User: The target is the ribosomal silencing factor RsfS from a Spirochaetales bacterium: MEDTSDKQQQTETNEALVQSLGVYLRDLKAKDVVVLDVRNQCSWSDWFVLATYNSQGHLRGIIDELDVWAVAQDVRLGRPKKKQVNEWMLIDWDNIVIHLFSEKARAYYELEKLWFNAPASVYTLSS

The starting nanobody, numbered sequentially along its chain, is: EVQLVESGGGLVQPGGSLRLSCAASGVTLSIILKGWFRQAPGKGREFVATHGRGRGGDRTNYADSVKGRFTISRDNAGNSVYLQMNSLRAEDTAVYYCLFFIRPEGYRYIYNAYWGQGTQVTVSS

A model of the two together, with the target as the first chain:
């Protein structure tokens, strides 16, 4: 009984959390922020959050702010030390996986096509 | 530092088979997802198959165009991924790239994409 109720509330909390994350990334000026509901399309997560950064400095700032935001949400994130690593990075919070892309990688790989049928929410400041 | 090495490509007749391999070099690696993508001439890179740790165990996914013909697998140590390709067709001709998401040293929840350099598969009579 307790486990079933906790799972239902955890699912609803995760939806609210991922929507807040979409807004948060948009407000950090990430481009093409998309939240994908992959519960029916993918076996290894519930939500993908896609976002595009425009420079290594922007990426570092996003990661730093996500760490602050995650602590405030009682969600823990490991911090990168000094290195900026590559054009496509995952942050794996188990039920939520954040995909951070450079502009080049976002356009080149067309990766949201893999989950084209997943319900999507788009968070942009200007199109 | 991390290097992915593909092998097993080549020229094969329609209906034939090939097995691709990809191995990661490194000490102990924490890998969340392994997969194969392919790029045909003049097209973008497209998904073929993934094998990853998911909730409740290992999970596989395939593109519809290869379901039933291709099988992804891994070694027990988790540093290699394989793609068995059967009943090959001309439209399977492409450069095949392996992809690993690997946790860099010093991170807890962050994984980076690493690509191999590609191996050519040509299906032609």
């Amino acid at each position: 009984m307790e486990d079933t109720s906790d799972k239902q509330q955890q699912t609803e909390t995760n939806e609210a959390l991922v929507q807040s994350l979409g807004v948060y990334l948009r407000d950090l000026k990430a481009k093409d922020v998309v939240v994908l509901d992959v519960r029916n399309q993918c076996s290894w997560s519930d939500w993908f959050v896609l976002a595009t950064y425009n420079s290594q400095g922007h990426l570092r700032g996003i990661i730093d702010e996500l760490d602050v935001w995650a602590v405030a949400q009682d969600v823990r994130l490991g911090r990168p030390k000094k290195k900026q690593v590559n054009e496509w990075m995952l942050i794996d919070w188990d039920n939520i996986v954040i995909h951070l892309f450079s502009e080049k990688a976002r356009a080149y790989y067309e990766l949201e096509k893999l989950w084209f049928n997943a319900p999507a929410s788009v968070y942009t400041l200007s199109s | 530092e991390v290097q992915l090495v593909e092998s097993g490509g080549g020229l094969v007749q329609p209906g034939g088979s090939l097995r691709l391999s990809c191995a990661a070099s490194g000490v102990t690696l924490s890998i969340i997802l392994k997969g194969w993508f392919r790029q045909a001439p003049g097209k973008g890179r497209e998904f073929v198959a993934t094998h990853g740790r998911g909730r409740g165990g290992d999970r596989t996914n395939y593109a519809d165009s290869v379901k039933g013909r291709f099988t992804i697998s891994r070694d027990n140590a988790g540093n290699s991924v394989y793609l068995q390709m059967n009943s090959l067709r001309a439209e399977d001709t492409a450069v095949y790239y392996c992809l690993f998401f690997i946790r860099p040293e010093g991170y807890r929840y962050i994984y980076n994409a690493y690509w191999g350099q590609g191996t050519q598969v040509t299906v032609s009579s």

Reply: All structures and effects of sequence changes here are inferred by computation, not measured.

User: As a first step, how does a variant with Y107F, I110Y and A113H rank against the starting design?

Reply: Far below it in predicted binding. In the starting binder's CDR3, Y107 rests on target P80, I110 on M89, and A113 against W88, with backbone hydrogen bonds to N86 and W88. The variant has no reliable pose. Larger side chains at 110 and 113 may crowd this stretch, so the start remains the baseline.

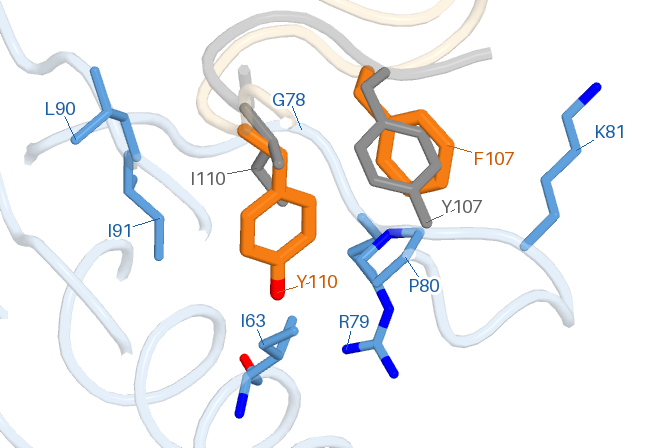
I110Y and Y107F overlaid on the baseline pose near target P80, L90 and I91, with old side chains gray, new ones orange and target residues blue. Here and below, any dashes link polar atoms that lie close in one sampled model; the text counts only contacts that most of the models share.

User: Are F101P and Y107R likely to make the binder stickier?

Reply: No, likely far less sticky, and the model cannot place the variant confidently. Binder F101 normally covers the hydrophobic target residues W88 and L90. Proline would remove that aromatic cover and constrain the backbone, while arginine replaces the ring lying on target P80. Either could be responsible.

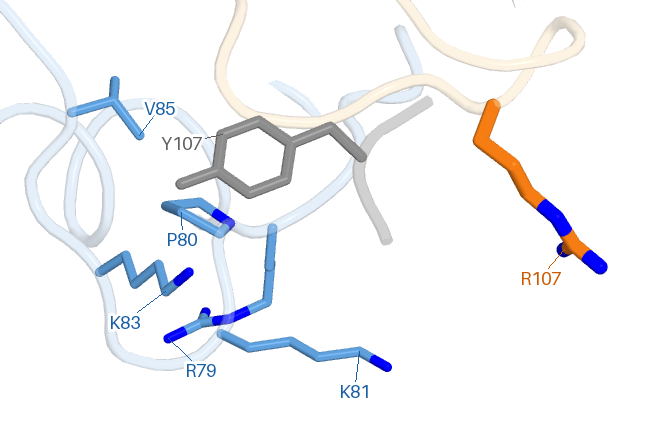
Y107R overlaid on the baseline pose near target R79, P80 and K81.

User: L99H with R108T: good idea or bad idea for binding?

Reply: Bad idea; predicted binding drops steeply, leaving no dependable pose. In CDR3, L99 leans on target W88, whereas R108 only grazes R76 and G78. A polar histidine may suit the tryptophan's surface less well than leucine, though the substitutions are not tested separately.

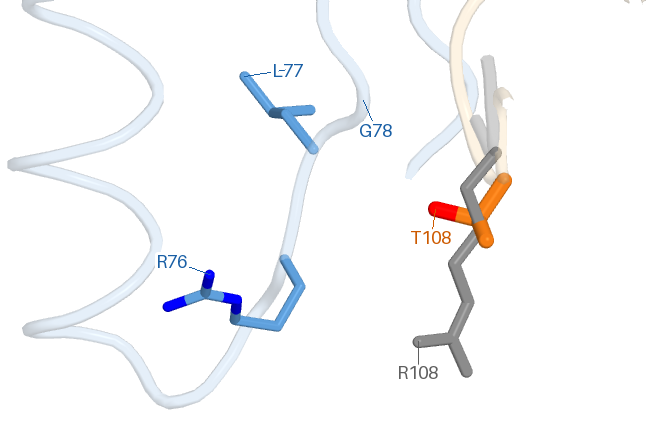
R108T beside target R76, L77 and G78.

User: Where do R59S, F101W and A113Q together rank?

Reply: Far below the baseline, as computed. Binder R59 in CDR2 touches target S43, and F101 and A113 both meet W88. No trustworthy pose shows the new contacts, but enlarging both neighbors of W88 could overfill the space around it.

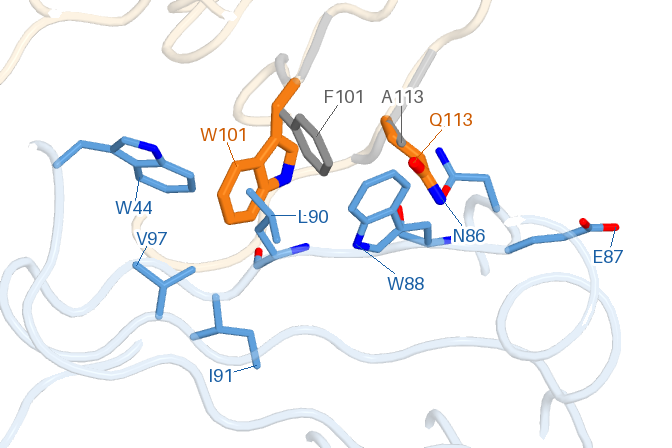
F101W and A113Q overlaid on the baseline pose around target N86, W88 and L90.

User: Are R55Q and N112D likely to make it stickier?

Reply: Yes, likely stickier, and this becomes the baseline. Binder R55 gives up its salt bridge to target D46, with Q55 making no lasting contact. N112 sat against target N86, while D112 only brushes N86, W88 and M89.

Those losses do not explain the gain. However, binder R53 now hydrogen-bonds to the backbone of target W44 and D94, so CDR2 may have settled into a better arrangement.

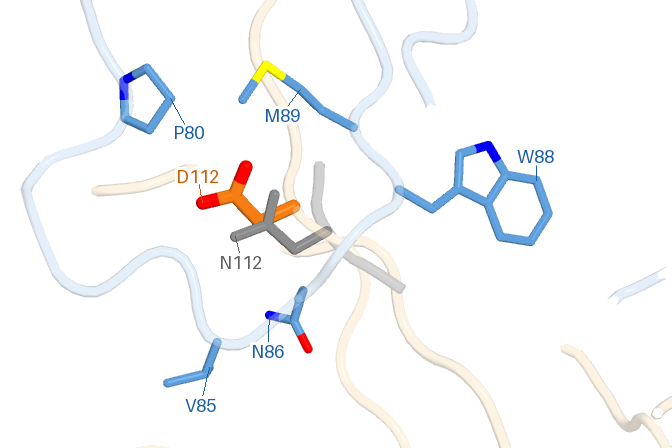
N112D near target N86, W88 and M89.

User: Is F101I with R108Y a good or bad idea?

Reply: Bad idea; modelled affinity falls sharply and the pose becomes uncertain. Isoleucine keeps binder position 101 hydrophobic, but may not span target W88 and L90 as phenylalanine does. R108 only skims target R76, L77 and G78, yet a tyrosine there could also contribute.

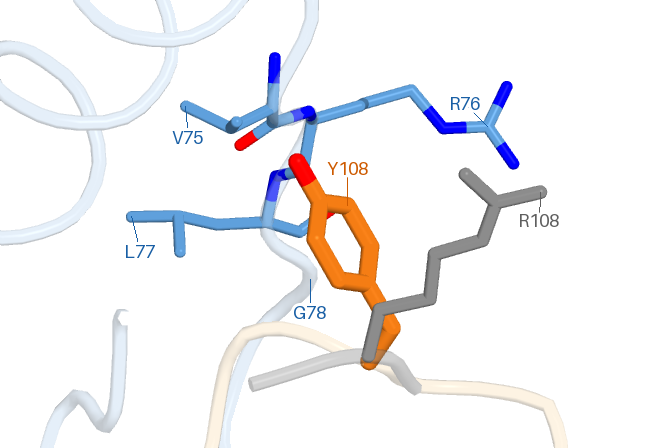
R108Y overlaid on the baseline pose near target R76, L77 and G78.

User: How does the next step, L33I with R53G, compare?

Reply: It is predicted far below the baseline, with no convincing pose. Binder L33 in CDR1 lies against target W44. R53 also rests there, adding its backbone-directed hydrogen bonds and salt bridges to target D92 and D94. Glycine can replace none of that side-chain chemistry, which plausibly matters, although the altered branching at 33 may matter too.

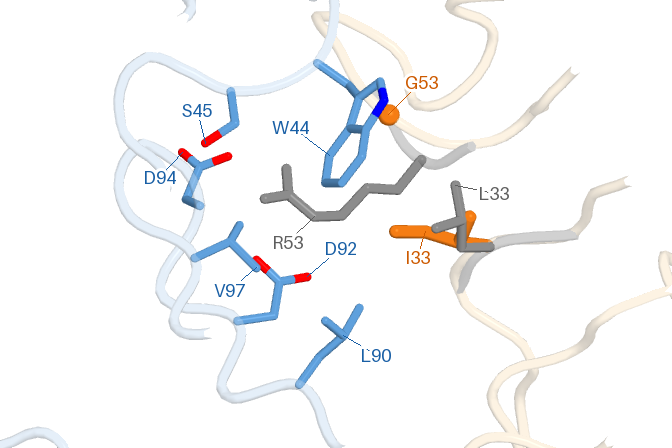
R53G and L33I overlaid on the baseline pose near target W44, D92 and D94.

User: Would I32F, R53Y and D112N make it stickier?

Reply: No, likely less sticky. Binder F32 touches target D92 as I32 did, N112 regains its contact with N86, and I110 picks up I91. But Y53 merely brushes target W44 and D92, without arginine's hydrogen bonds or salt bridges. Losing the positive charge beside the aspartates seems the likeliest cost.

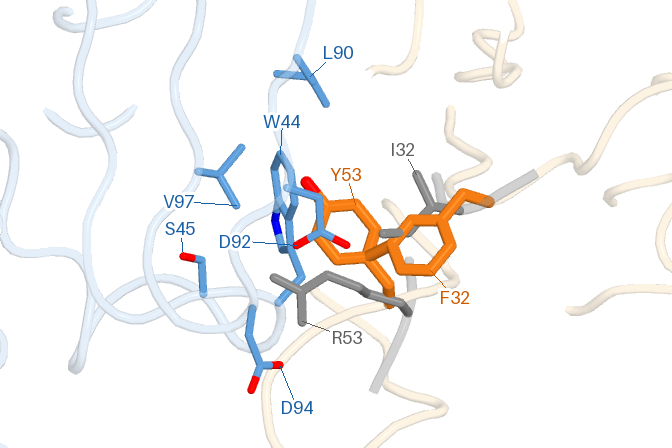
R53Y and I32F near target W44, L90, D92 and D94.

User: R53N plus Y107H: good or bad for binding?

Reply: Bad; computed binding drops a long way, and no pose is reliable. Asparagine can donate hydrogen bonds, but lacks the reach and charge that binder R53 brings to target D92 and D94. Y107 only lightly touches target G78, R79 and P80 in this baseline, and the histidine's share of the loss is unknown.

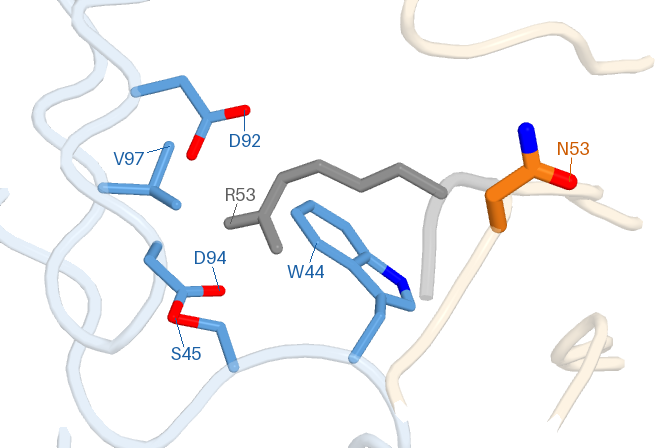
R53N overlaid on the baseline pose near target W44, D92 and D94.

User: How should L99M with Y114T be ranked?

Reply: Far below the baseline in the predictions, without a settled pose. Binder L99 sits on target W88, and Y114 just grazes N86. Methionine is still hydrophobic, so the old contacts do not readily explain so large a loss.

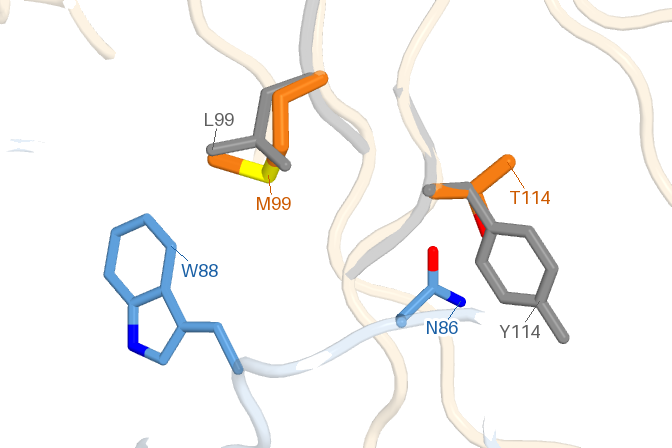
L99M and Y114T overlaid on the baseline pose near target N86 and W88.

User: Are I32N and A113Y likely to increase stickiness?

Reply: No, the binder is likely far less sticky, and its placement is uncertain. Asparagine makes the CDR1 side chain against target D92 polar. Tyrosine adds bulk where the binder's backbone pairs with target W88. As with histidine and glutamine at 113, crowding is a possible explanation.

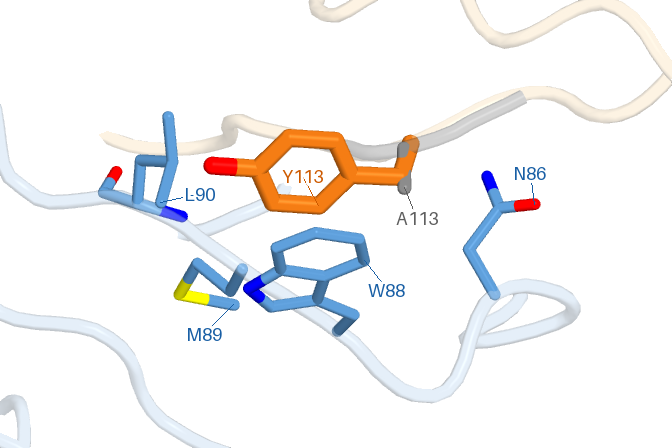
A113Y overlaid on the baseline pose near target N86, W88 and M89.

User: Good idea or bad idea: R53L with P104T?

Reply: Bad idea; predicted binding drops. Binder L53 has no persistent contact, so arginine's links to target W44, D92 and D94 disappear. In CDR3, T104 skims target P80 where proline made no steady contact, and I110 reaches I91. These additions apparently cannot offset a neutral residue facing the acidic patch.

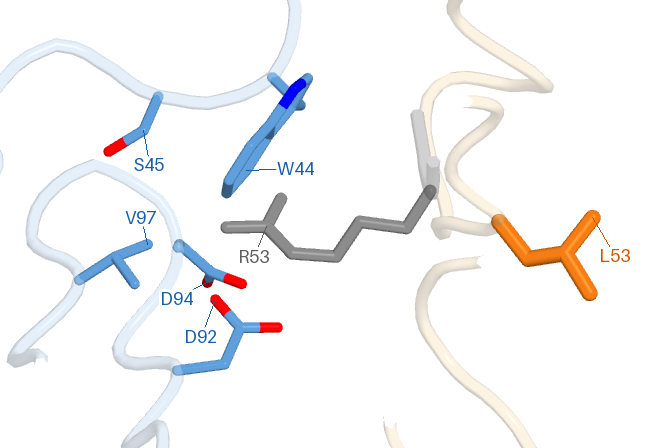
R53L near target W44, D92 and D94.

User: Where does I32F with G54R rank?

Reply: Above the baseline in predicted binding, so both substitutions carry forward. Binder I32 touched target D92, and F32 extends to W44 and L90 as well. G54 had no stable contact, but R54 forms salt bridges with target D92 and D94 and hydrogen bonds to the backbone of W44 and D94.

R53 loses those hydrogen bonds and its D92 bridge, so its neighbor largely takes over its role. Binder T60 also gains a hydrogen bond to target S43, and N61 to Q41 and S43. F32 appeared earlier in a weaker variant, so it is no guarantee by itself.

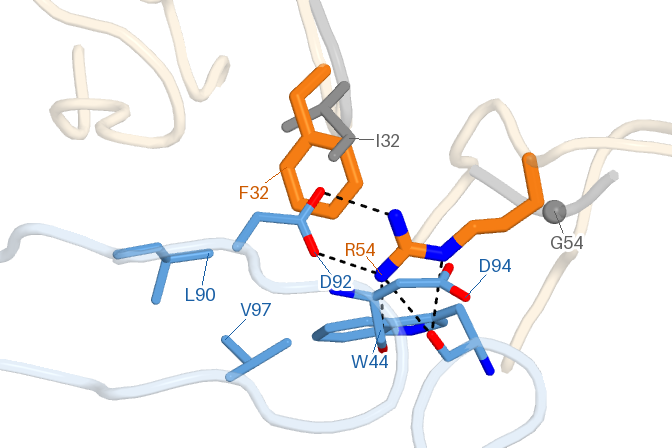
G54R and I32F near target W44, L90, D92 and D94.

User: Do F101I, G106R and Y114K make it stickier?

Reply: No, likely far less sticky, with no credible pose. The binder again loses its ring over target W88 and L90. G106 pairs backbone to backbone with target R79, which may rely on glycine's flexibility, and Y114 only brushes N86. The contributions cannot be separated.

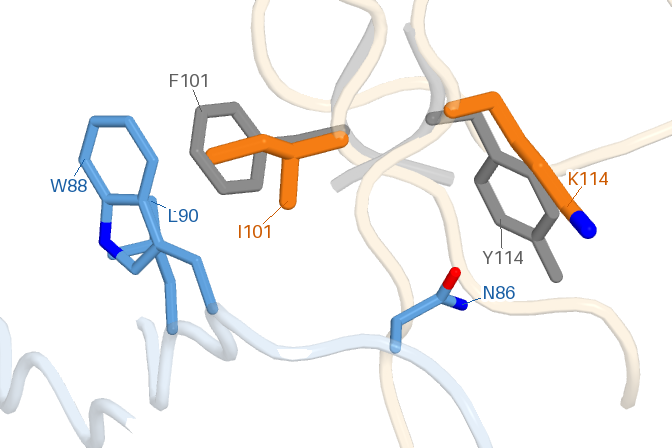
F101I and Y114K overlaid on the baseline pose near target N86, W88 and L90.

User: L29F, G52I and R108Q: good or bad idea?

Reply: Good idea; predicted affinity rises, making this the baseline. Binder I52 adds a hydrophobic contact with target W44 where glycine had none. Q108 keeps R108's backbone hydrogen bond to target L77, and I110 gains I91. Position 29 stays out of steady contact. Better cover of W44 is a plausible cause, though no substitution is isolated.

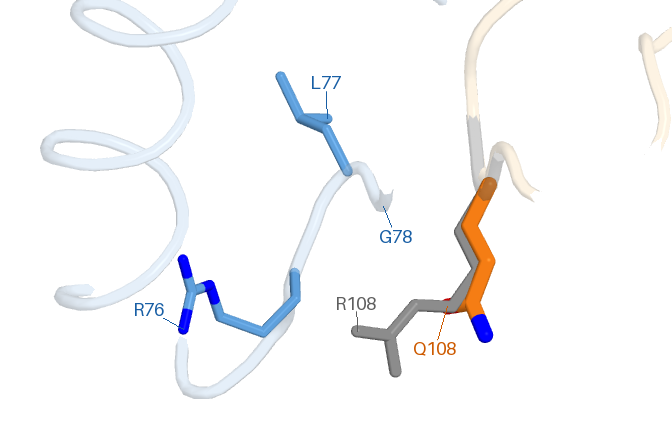
R108Q beside target R76, L77 and G78.

User: Which design is best overall, and what does this target want?

Reply: This latest baseline, with a confidently modelled interface and predicted binding far better than the start. It carries L29F, I32F, G52I, G54R, R55Q, R108Q and N112D: EVQLVESGGGLVQPGGSLRLSCAASGVTFSIFLKGWFRQAPGKGREFVATHIRRQGGDRTNYADSVKGRFTISRDNAGNSVYLQMNSLRAEDTAVYYCLFFIRPEGYQYIYDAYWGQGTQVTVSS

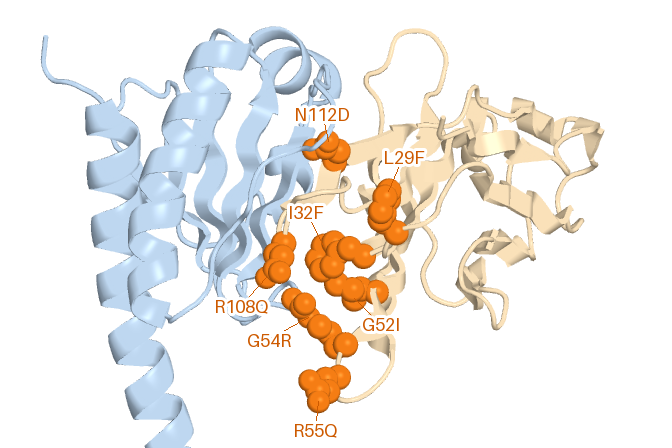
The whole final complex, with the target pale blue, the binder pale orange and side chains that differ from the start as orange spheres.

The predictions favor a CDR3 that pairs its backbone with the target's: binder Y109, Y111 and A113 with target D92, L90 and W88, and binder E105, G106 and Q108 with target K81, R79 and L77. They favor hydrophobic cover of target W88 and L90 by L99 and F101, a small residue at 113, and a tyrosine at 107 that lies on P80 and hydrogen-bonds to R60.

Around target W44, they favor aliphatic side chains at binder 33 and 52, with a CDR2 arginine, finally R54, reaching D92 and D94. In the framework, F37 and F47 cover target L111 and L114, while Q39, R45 and W115 engage the target's Y108 and Y109.

The changes to avoid are leaving the acidic patch without an arginine, enlarging A113, and replacing L99, F101 or Y107. Each was tried only alongside other substitutions, so these are recurring patterns in the predictions rather than isolated effects.